Reading a nanobody interface one swap at a time

How does a binder grip a surface where greasy side chains lie among charged ones? On the UPF0102 protein B6I18_06520 from Bacteroidota, the site combines a helical face, where leucine and isoleucine sit beside acids and lysines, with a strand-and-loop segment that offers backbone hydrogen bonds. A binder must cover the nonpolar parts while leaving the polar groups with partners or water.

Target sequence: MSKASELGKLGEDIASEFLIKKGFKVIERNWRTGRYEIDIIALDNDTLVFVEVKTRSTDYFIEPELALTKKQQRFIIKAANAYINTHSYDTEARFDIISIVMHPQGKEIKHIDEAFYPYME

Starting nanobody (VHH): QVQLQESGGGLVQAGGSLRLSCAASGTTFRILLMGWYRQAPGKEREFVATILILGDTYYADSVKGRFTISRDNAKNTVYLQMNSLKPEDTAVYYCAVDLPTFSNELYWGQGTQVTVSS

Predicted complex (target, then binder):
């Protein structure tokens, strides 16, 4: 397993533990349909939340880039729609980002609620 | 609930060596970072060295080339090999760990005294 792949897997584990401690119910990890993948699917009370995990390693404290490209957002929205249709959910979906930075003196986790909306154009 | 047990401190002559150990227990979390800080009397606690779970190591400039940090992930134990010790290395050495929780604060040991005499 490459160093980058190990870091990504570690980041997803951290994010899952983080969400559970925040009171979310994690219902899926690495959910796939065809070409699409969602890192974490969770419930925040009755709200269905699709979570993208971004993990970095740096030698210096640097503010992470938290935005997803429009292409990445569309990809996640399509995957979320597939999940909702398959499981017959009747609630609004929310899209969150968890950003994790590993640096020499610890980790930093940021959780961005409603990082983007399911429709724009 | 993580518990840190430090050992290996003591009195040593300048130019000598010591090896510190710190074992972490009482947790099922993976330990993301293990490291050492030190505090001399009347001074603020300062960074010495850390080793991350994937093996990357970092050192304060004052100890580079003299100190070596390593970890045994199977035993959740971190080591600090201190060579060419100087009187200014005299301090209480604290083990520190970081866990994959939402808290960004480190967990600290009780400290072990290192005294380097001239």
């Amino acid at each position: 397993m490459s160093k980058a792949s190990e870091l990504g897997k570690l980041g997803e584990d951290i994010a899952s533990e983080f969400l559970i401690k925040k009171g979310f119910k994690v219902i899926e990890r690495n959910w796939r349909t065809g070409r699409y993948e969602i890192d974490i699917i969770a419930l925040d009370n009755d709200t269905l939340v699709f979570v993208e995990v971004k993990t970095r390693s740096t030698d210096y404290f640097i503010e992470p880039e938290l935005a997803l490209t429009k292409k990445q957002q569309r990809f996640i929205i399509k995957a979320a729609n597939a999940y909702i249709n398959t499981h017959s959910y009747d609630t609004e979906a929310r899209f969150d980002i968890i950003s994790i930075v590993m640096h020499p003196q610890g980790k930093e986790i940021k959780h961005i609620d409603e990082a983007f909306y399911p429709y724009m154009e | 609930q993580v518990q840190l047990q430090e050992s290996g401190g003591g009195l040593v002559q300048a130019g000598g060596s010591l090896r510190l150990s710190c074992a972490a227990s009482g947790t099922t979390f993976r330990i993301l970072l293990m490291g050492w800080y030190r505090q001399a009397p009347g001074k603020e606690r300062e960074f010495v060295a850390t080793i991350l779970i994937l093996g990357d190591t970092y050192y304060a400039d004052s100890v580079k080339g003299r100190f070596t940090i390593s970890r045994d992930n199977a035993k959740n134990t971190v080591y600090l090999q201190m060579n060419s010790l100087k009187p200014e290395d005299t301090a209480v050495y604290y083990c520190a760990v970081d866990l994959p929780t939402f808290s960004n604060e480190l967990y600290w040991g009780q400290g072990t005294q290192v005294t380097v005499s001239s």

Numbering runs sequentially along each chain and follows no antibody scheme. All structures and effects on binding here are computed from a model's view of the interface, and none is measured. Each mutant is made from the best design so far and compared with it, and every swap is in the binder.

1. What does Y58M do in CDR2? Result: The mutant comes out behind in the prediction and is dropped. Binder Y58 hydrogen-bonds to target D59 and rests against target P104, whereas the methionine mutant cannot be placed reliably. Methionine has neither a flat ring nor a hydroxyl, so it probably replaces those interactions poorly.

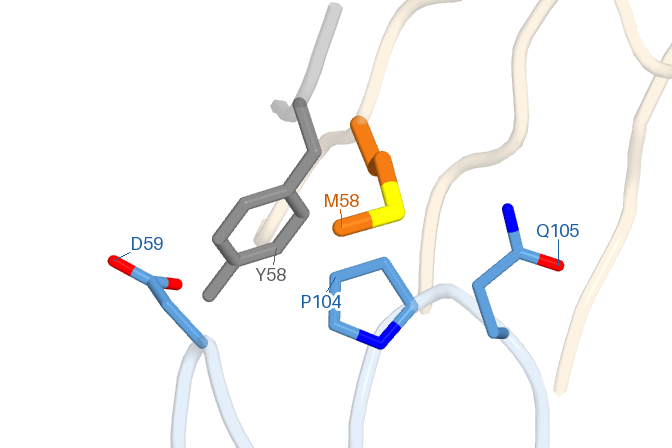
Y58M is shown near target D59, P104 and Q105, with the old side chain gray, the new one orange and target residues blue. Each close-up shows one of several predicted models, with close polar atoms joined by dashes; the discussion ignores those that don't recur across predictions.

2. How does L54F, also in CDR2, fare? Result: It is expected to reduce affinity, so leucine stays. Binder L54 lies against target E6 and L7, with its backbone hydrogen-bonded to target K3. The mutant's binding geometry is uncertain, but a larger, rigid ring may fit this stretch of helix less well.

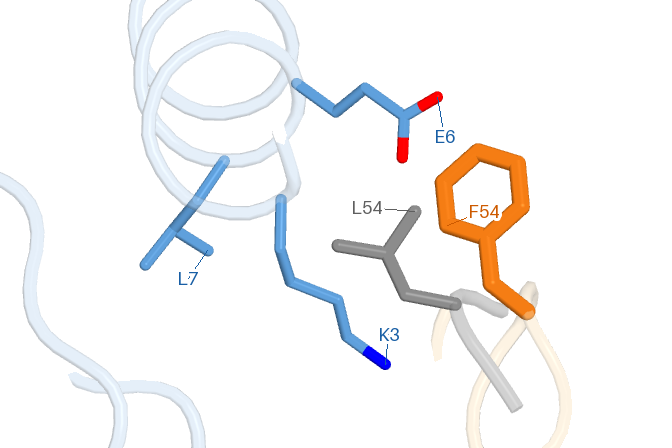
L54F is overlaid on the earlier design's pose beside target K3, E6 and L7.

3. What follows from lengthening a CDR2 acid with D56E? Result: The swap is predicted to be tolerated, with no gain, and is not kept. Binder D56 forms a salt bridge with target K3, while glutamate only grazes target K3 and S57. The bridge seems to contribute little, perhaps because water competes for both charges.

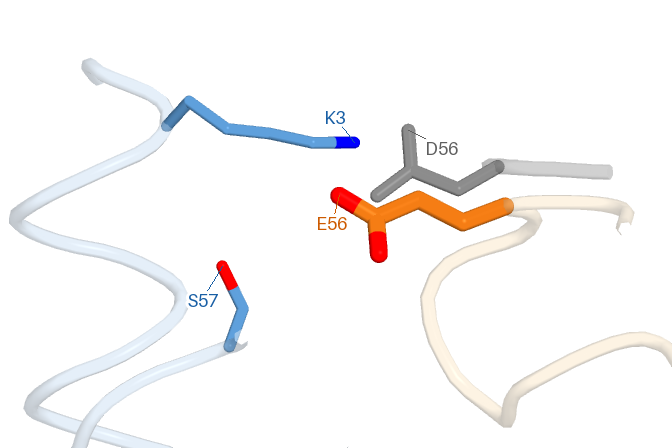
D56E is shown with target K3 and S57.

4. What happens when L33P/L52I changes CDR1 and CDR2 together? Result: The pair is predicted to be damaging and is discarded. Binder L33 sits against target Q105, and binder L52 just brushes target H103 and P104. No dependable complex emerges for the mutant. Proline restricts the backbone and isoleucine branches close to it, but neither swap can be singled out as the cause.

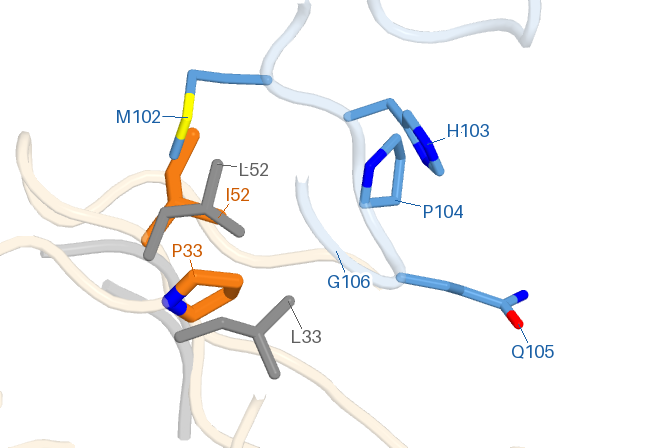
L33P/L52I is overlaid on the earlier design's pose along target M102 to G106.

5. What about L52Y on its own in CDR2? Result: It comes out far ahead in the prediction and becomes the best design so far. Where leucine hardly reached the target, tyrosine lies against target M102 and H103 and hydrogen-bonds to the backbone of H103 and G106. Binder Y37 also settles against target Q105, and binder Y58 against target D59. The ring probably fills underused space while its hydroxyl satisfies the loop's backbone.

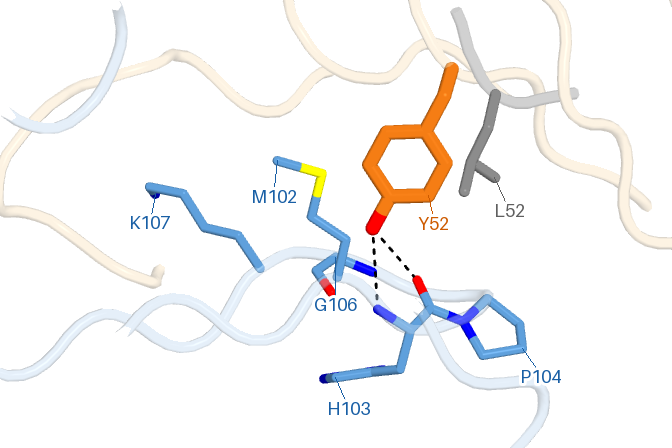
L52Y is shown with target M102, H103, P104, G106 and K107.

6. How does the design respond to Y58E in CDR2? Result: The swap is expected to reduce affinity sharply and is set aside. The tyrosine was nestled against target D59 and P104, and the mutant has no trustworthy placement. As with methionine, losing the ring is a plausible cause, and glutamate could add repulsion from D59.

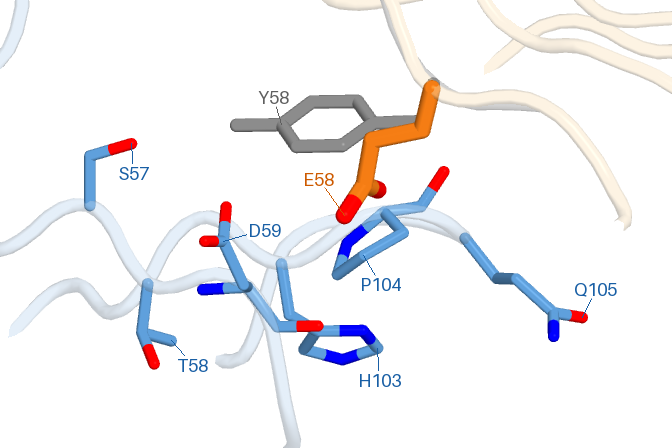
Y58E is overlaid on the earlier design's pose near target D59, P104 and their neighbors.

7. What is the effect of L32F in CDR1? Result: This mutant falls far behind in the prediction, and leucine remains. Binder L32 touches both target I14 on the helix and target K107 on the strand. The model cannot settle on a complex with phenylalanine, whose ring may be too bulky for the space between them.

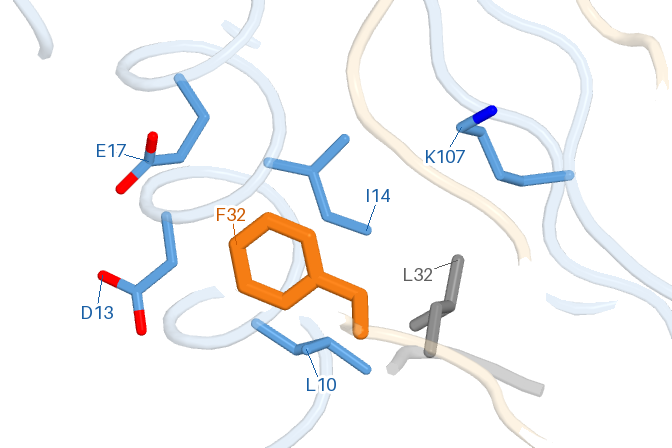
L32F is shown with target L10, D13, I14, E17 and K107.

8. What does the same substitution do in CDR3, as L106F? Result: It comes out level in the prediction and is not adopted. Leucine and phenylalanine each make only glancing contact with target Q105. This position appears too peripheral for the added bulk to matter.

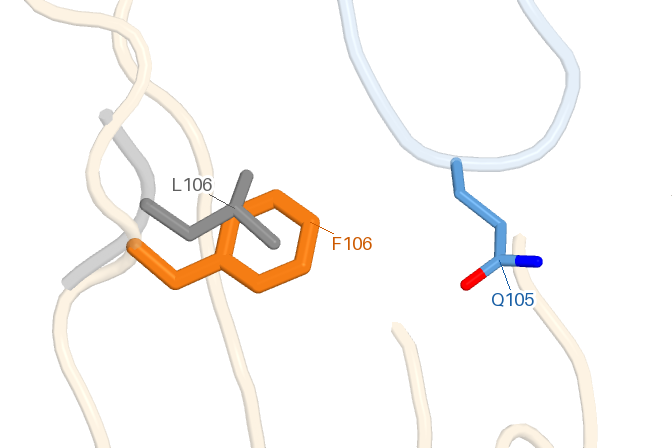
L106F is shown beside target Q105.

9. What happens when F102K puts a charge in CDR3? Result: Affinity is expected to stay about the same, so phenylalanine remains. Its ring leans on target F18 and K21, whereas the lysine residue hydrogen-bonds to target K107 through its backbone. Binder T101 and S103 give up their backbone bonds to K107, with T101 now meeting target K21 and S103 bonding to the backbone of target I109. The loop seems able to rearrange and make up for the missing ring.

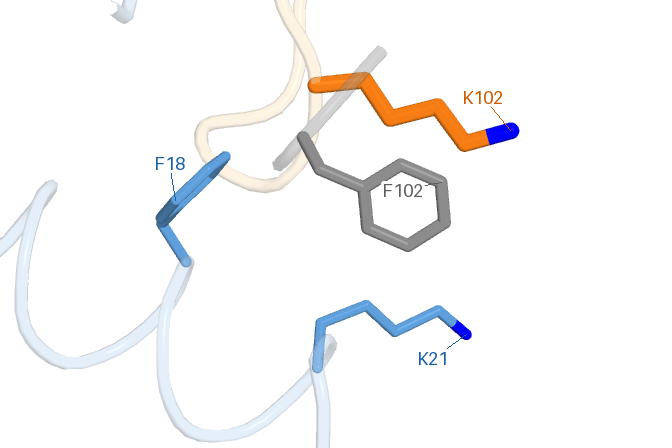
F102K is shown with target F18 and K21.

10. How does L33I, an exchange of isomers in CDR1, turn out? Result: It is predicted to be highly damaging and is not carried forward. Leucine rests on target Q105, while the isoleucine mutant yields no reliable arrangement. The two have the same size and similar greasiness, so shape is the likely issue. This also makes position 33 a suspect in mutant 4, without clearing L52I.

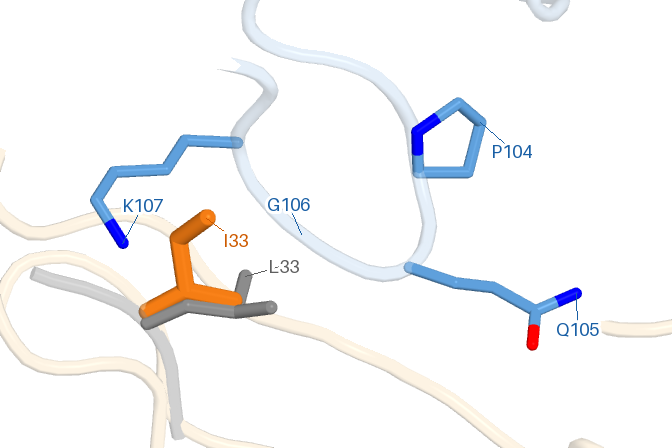
L33I is overlaid on the earlier design's pose near target P104, Q105, G106 and K107.

11. What does L32K do in CDR1? Result: A large drop in affinity is expected, and the swap is rejected. Leucine's contacts with target I14 and K107 give way to an uncertain complex. Lysine would bring a charge against a nonpolar residue and close to another positive charge. Together with L32F, this suggests that the position needs a nonpolar side chain of moderate size.

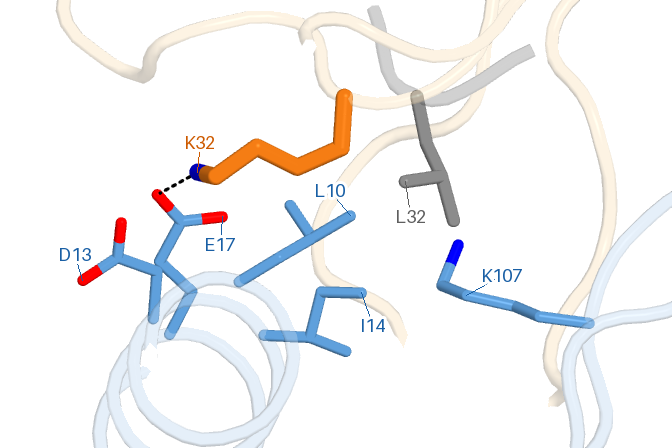
L32K is shown with target L10, D13, I14, E17 and K107.

12. What comes of Y52T in CDR2? Result: The mutant lands far behind in the prediction, so tyrosine stays. Binder Y52 covers target M102 and H103 and bonds to the backbone of H103 and G106, but the threonine mutant cannot be positioned with confidence. Threonine keeps a hydroxyl yet probably lacks the reach and surface that tyrosine offers, as leucine did.

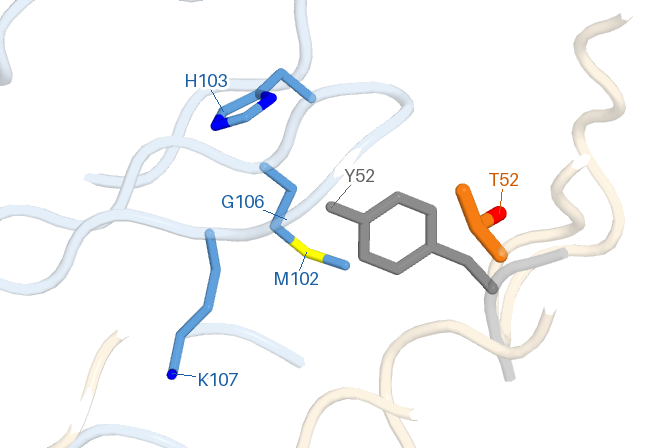
Y52T is shown with target M102, H103, G106 and K107.

13. How does P100S/T101V fare in CDR3? Result: The pair is expected to enhance affinity and becomes the best design so far. Proline lay against target I14, and serine now hydrogen-bonds to target E17. Threonine's backbone bonded to target K107, and valine instead lies along target E17 and K21. Binder F102 leaves target F18 and gains a backbone bond to K107, while binder S103 loses its own. The loop may sit better against the helix, though the credit cannot be divided between the swaps.

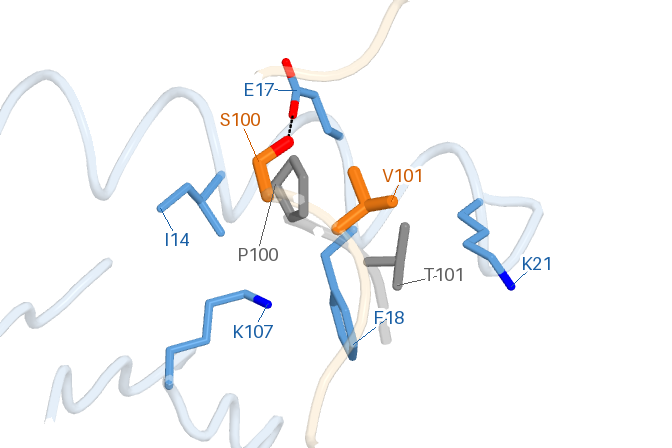
P100S/T101V is shown with target I14, E17, F18, K21 and K107.

14. What does removing a methyl group with T50S do in CDR2? Result: The change is predicted to be tolerated, without benefit, and threonine is retained. Both residues hydrogen-bond to the backbone of target P104. The shared hydroxyl apparently does the work.

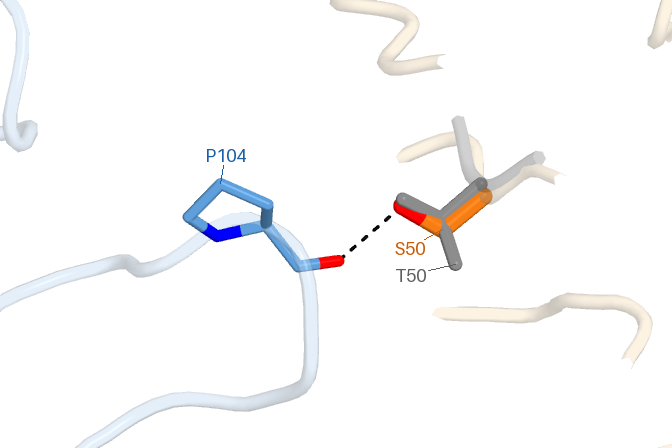
T50S is shown beside target P104.

15. What happens with S100L/V101T in CDR3? Result: The mutant draws level in the prediction, and S100 and V101 stay. Leucine trades serine's bond to target E17 for nonpolar contact with target L10 and I14. Threonine gives up valine's contact with target E17 and K21 for a backbone bond to target K107. Binder F102 returns to target F18 and binder S103 to K107, but binder L32 loses target L10 and I14, and binder I53 loses L10. Leucine seems to take over surface that its neighbors already covered, so gains and losses may cancel.

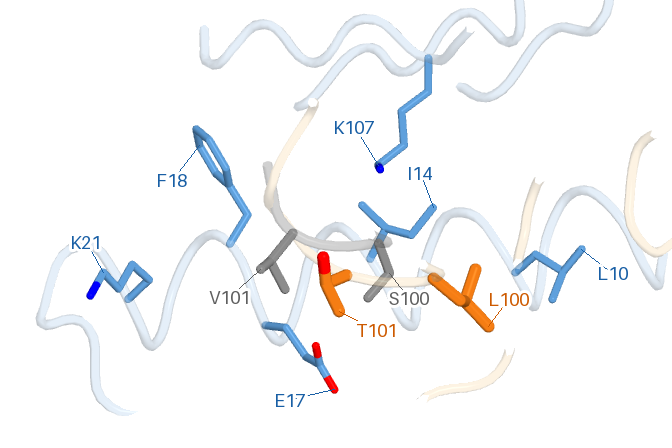
S100L/V101T is shown with target L10, I14, E17, F18, K21 and K107.

16. What is the outcome of F102T in CDR3? Result: It is predicted to be advantageous and becomes the best design so far. Threonine keeps the backbone bond to target K107 but lacks the ring's contact with target K21, which binder F29 in CDR1 now picks up. A smaller residue may leave room for F29. Lysine was also tolerated here in an earlier background, supporting the idea that the ring is dispensable.

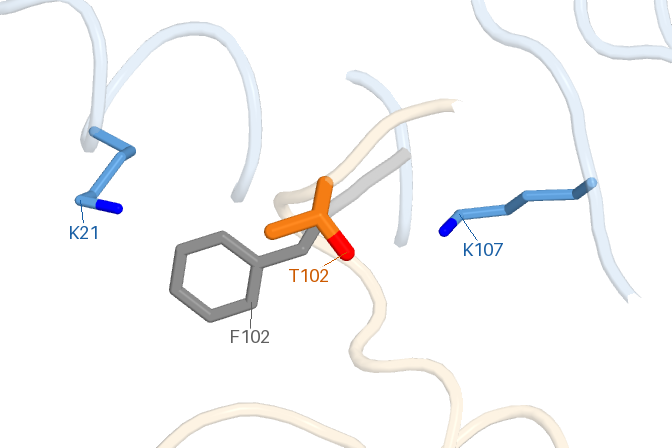
F102T is shown with target K21 and K107.

17. What follows when D56N removes a charge from CDR2? Result: Little change in affinity is expected, and aspartate stays. The salt bridge to target K3 disappears, and asparagine finds no lasting partner on the target. Like D56E, this suggests that the bridge carries little weight.

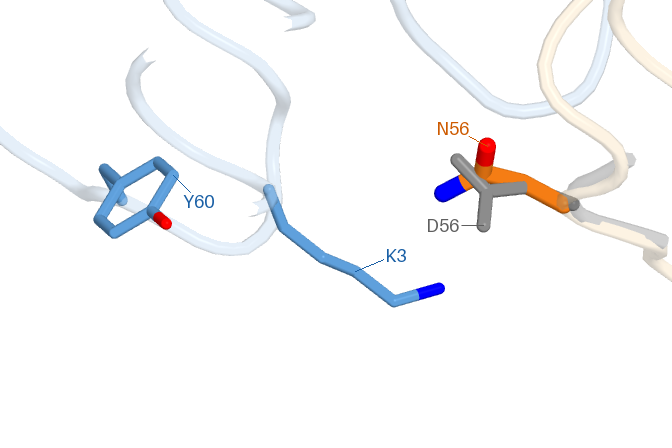
D56N is shown with target K3 and Y60.

18. And what does S100D do in CDR3? Result: It comes out behind in the prediction and is not kept. Serine touches target I14 and hydrogen-bonds to target E17, whereas aspartate only skims target K107. Binder T102 meets target K21, but binder F29 loses that contact, and binder S103 lets go of target I109. Proline, serine and leucine are all uncharged, so the likely trouble is a negative charge beside acidic E17 and nonpolar I14.

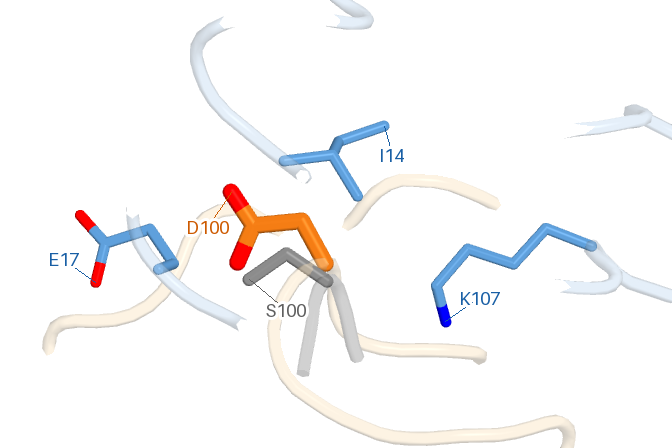
S100D is shown with target I14, E17 and K107.

The best design overall is mutant 16, carrying L52Y/P100S/T101V/F102T. It comes out far ahead of the start in the prediction, with moderate confidence in the modelled interface.

Final sequence: QVQLQESGGGLVQAGGSLRLSCAASGTTFRILLMGWYRQAPGKEREFVATIYILGDTYYADSVKGRFTISRDNAKNTVYLQMNSLKPEDTAVYYCAVDLSVTSNELYWGQGTQVTVSS

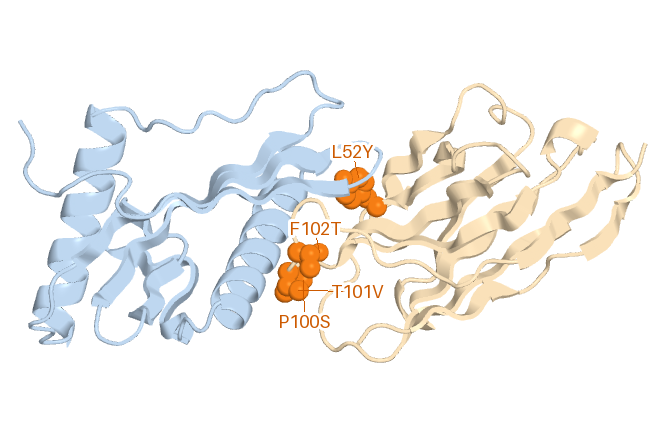
The final complex is shown with the target pale blue, the binder pale orange and side chains that differ from the start as orange spheres.

So what does this target want? Around its M102 to K107 segment, the predictions favor tyrosine at binder position 52, with a ring to cover M102 and H103 and a hydroxyl to reach the backbone. They also favor tyrosine at 58 against target D59 and P104, leucine at 33 against target Q105, and a small hydroxyl-bearing residue at 50. Binder Y37, F47 and D98 contact this segment too, but are untested.

Along the target's helical face, the predictions favor leucine at binder positions 32 and 54, near target I14 and L10. In CDR3 they favor serine and valine at 100 and 101, with leucine and threonine a comparable pair, and threonine at 102, where the loop's backbone bonds to target K107. Binder positions 56 and 106 appear forgiving.

The predictions argue against phenylalanine at binder position 32 or 54, charged residues such as lysine at 32, glutamate at 58 or aspartate at 100, isoleucine at 33, and giving up the ring at 52 or 58.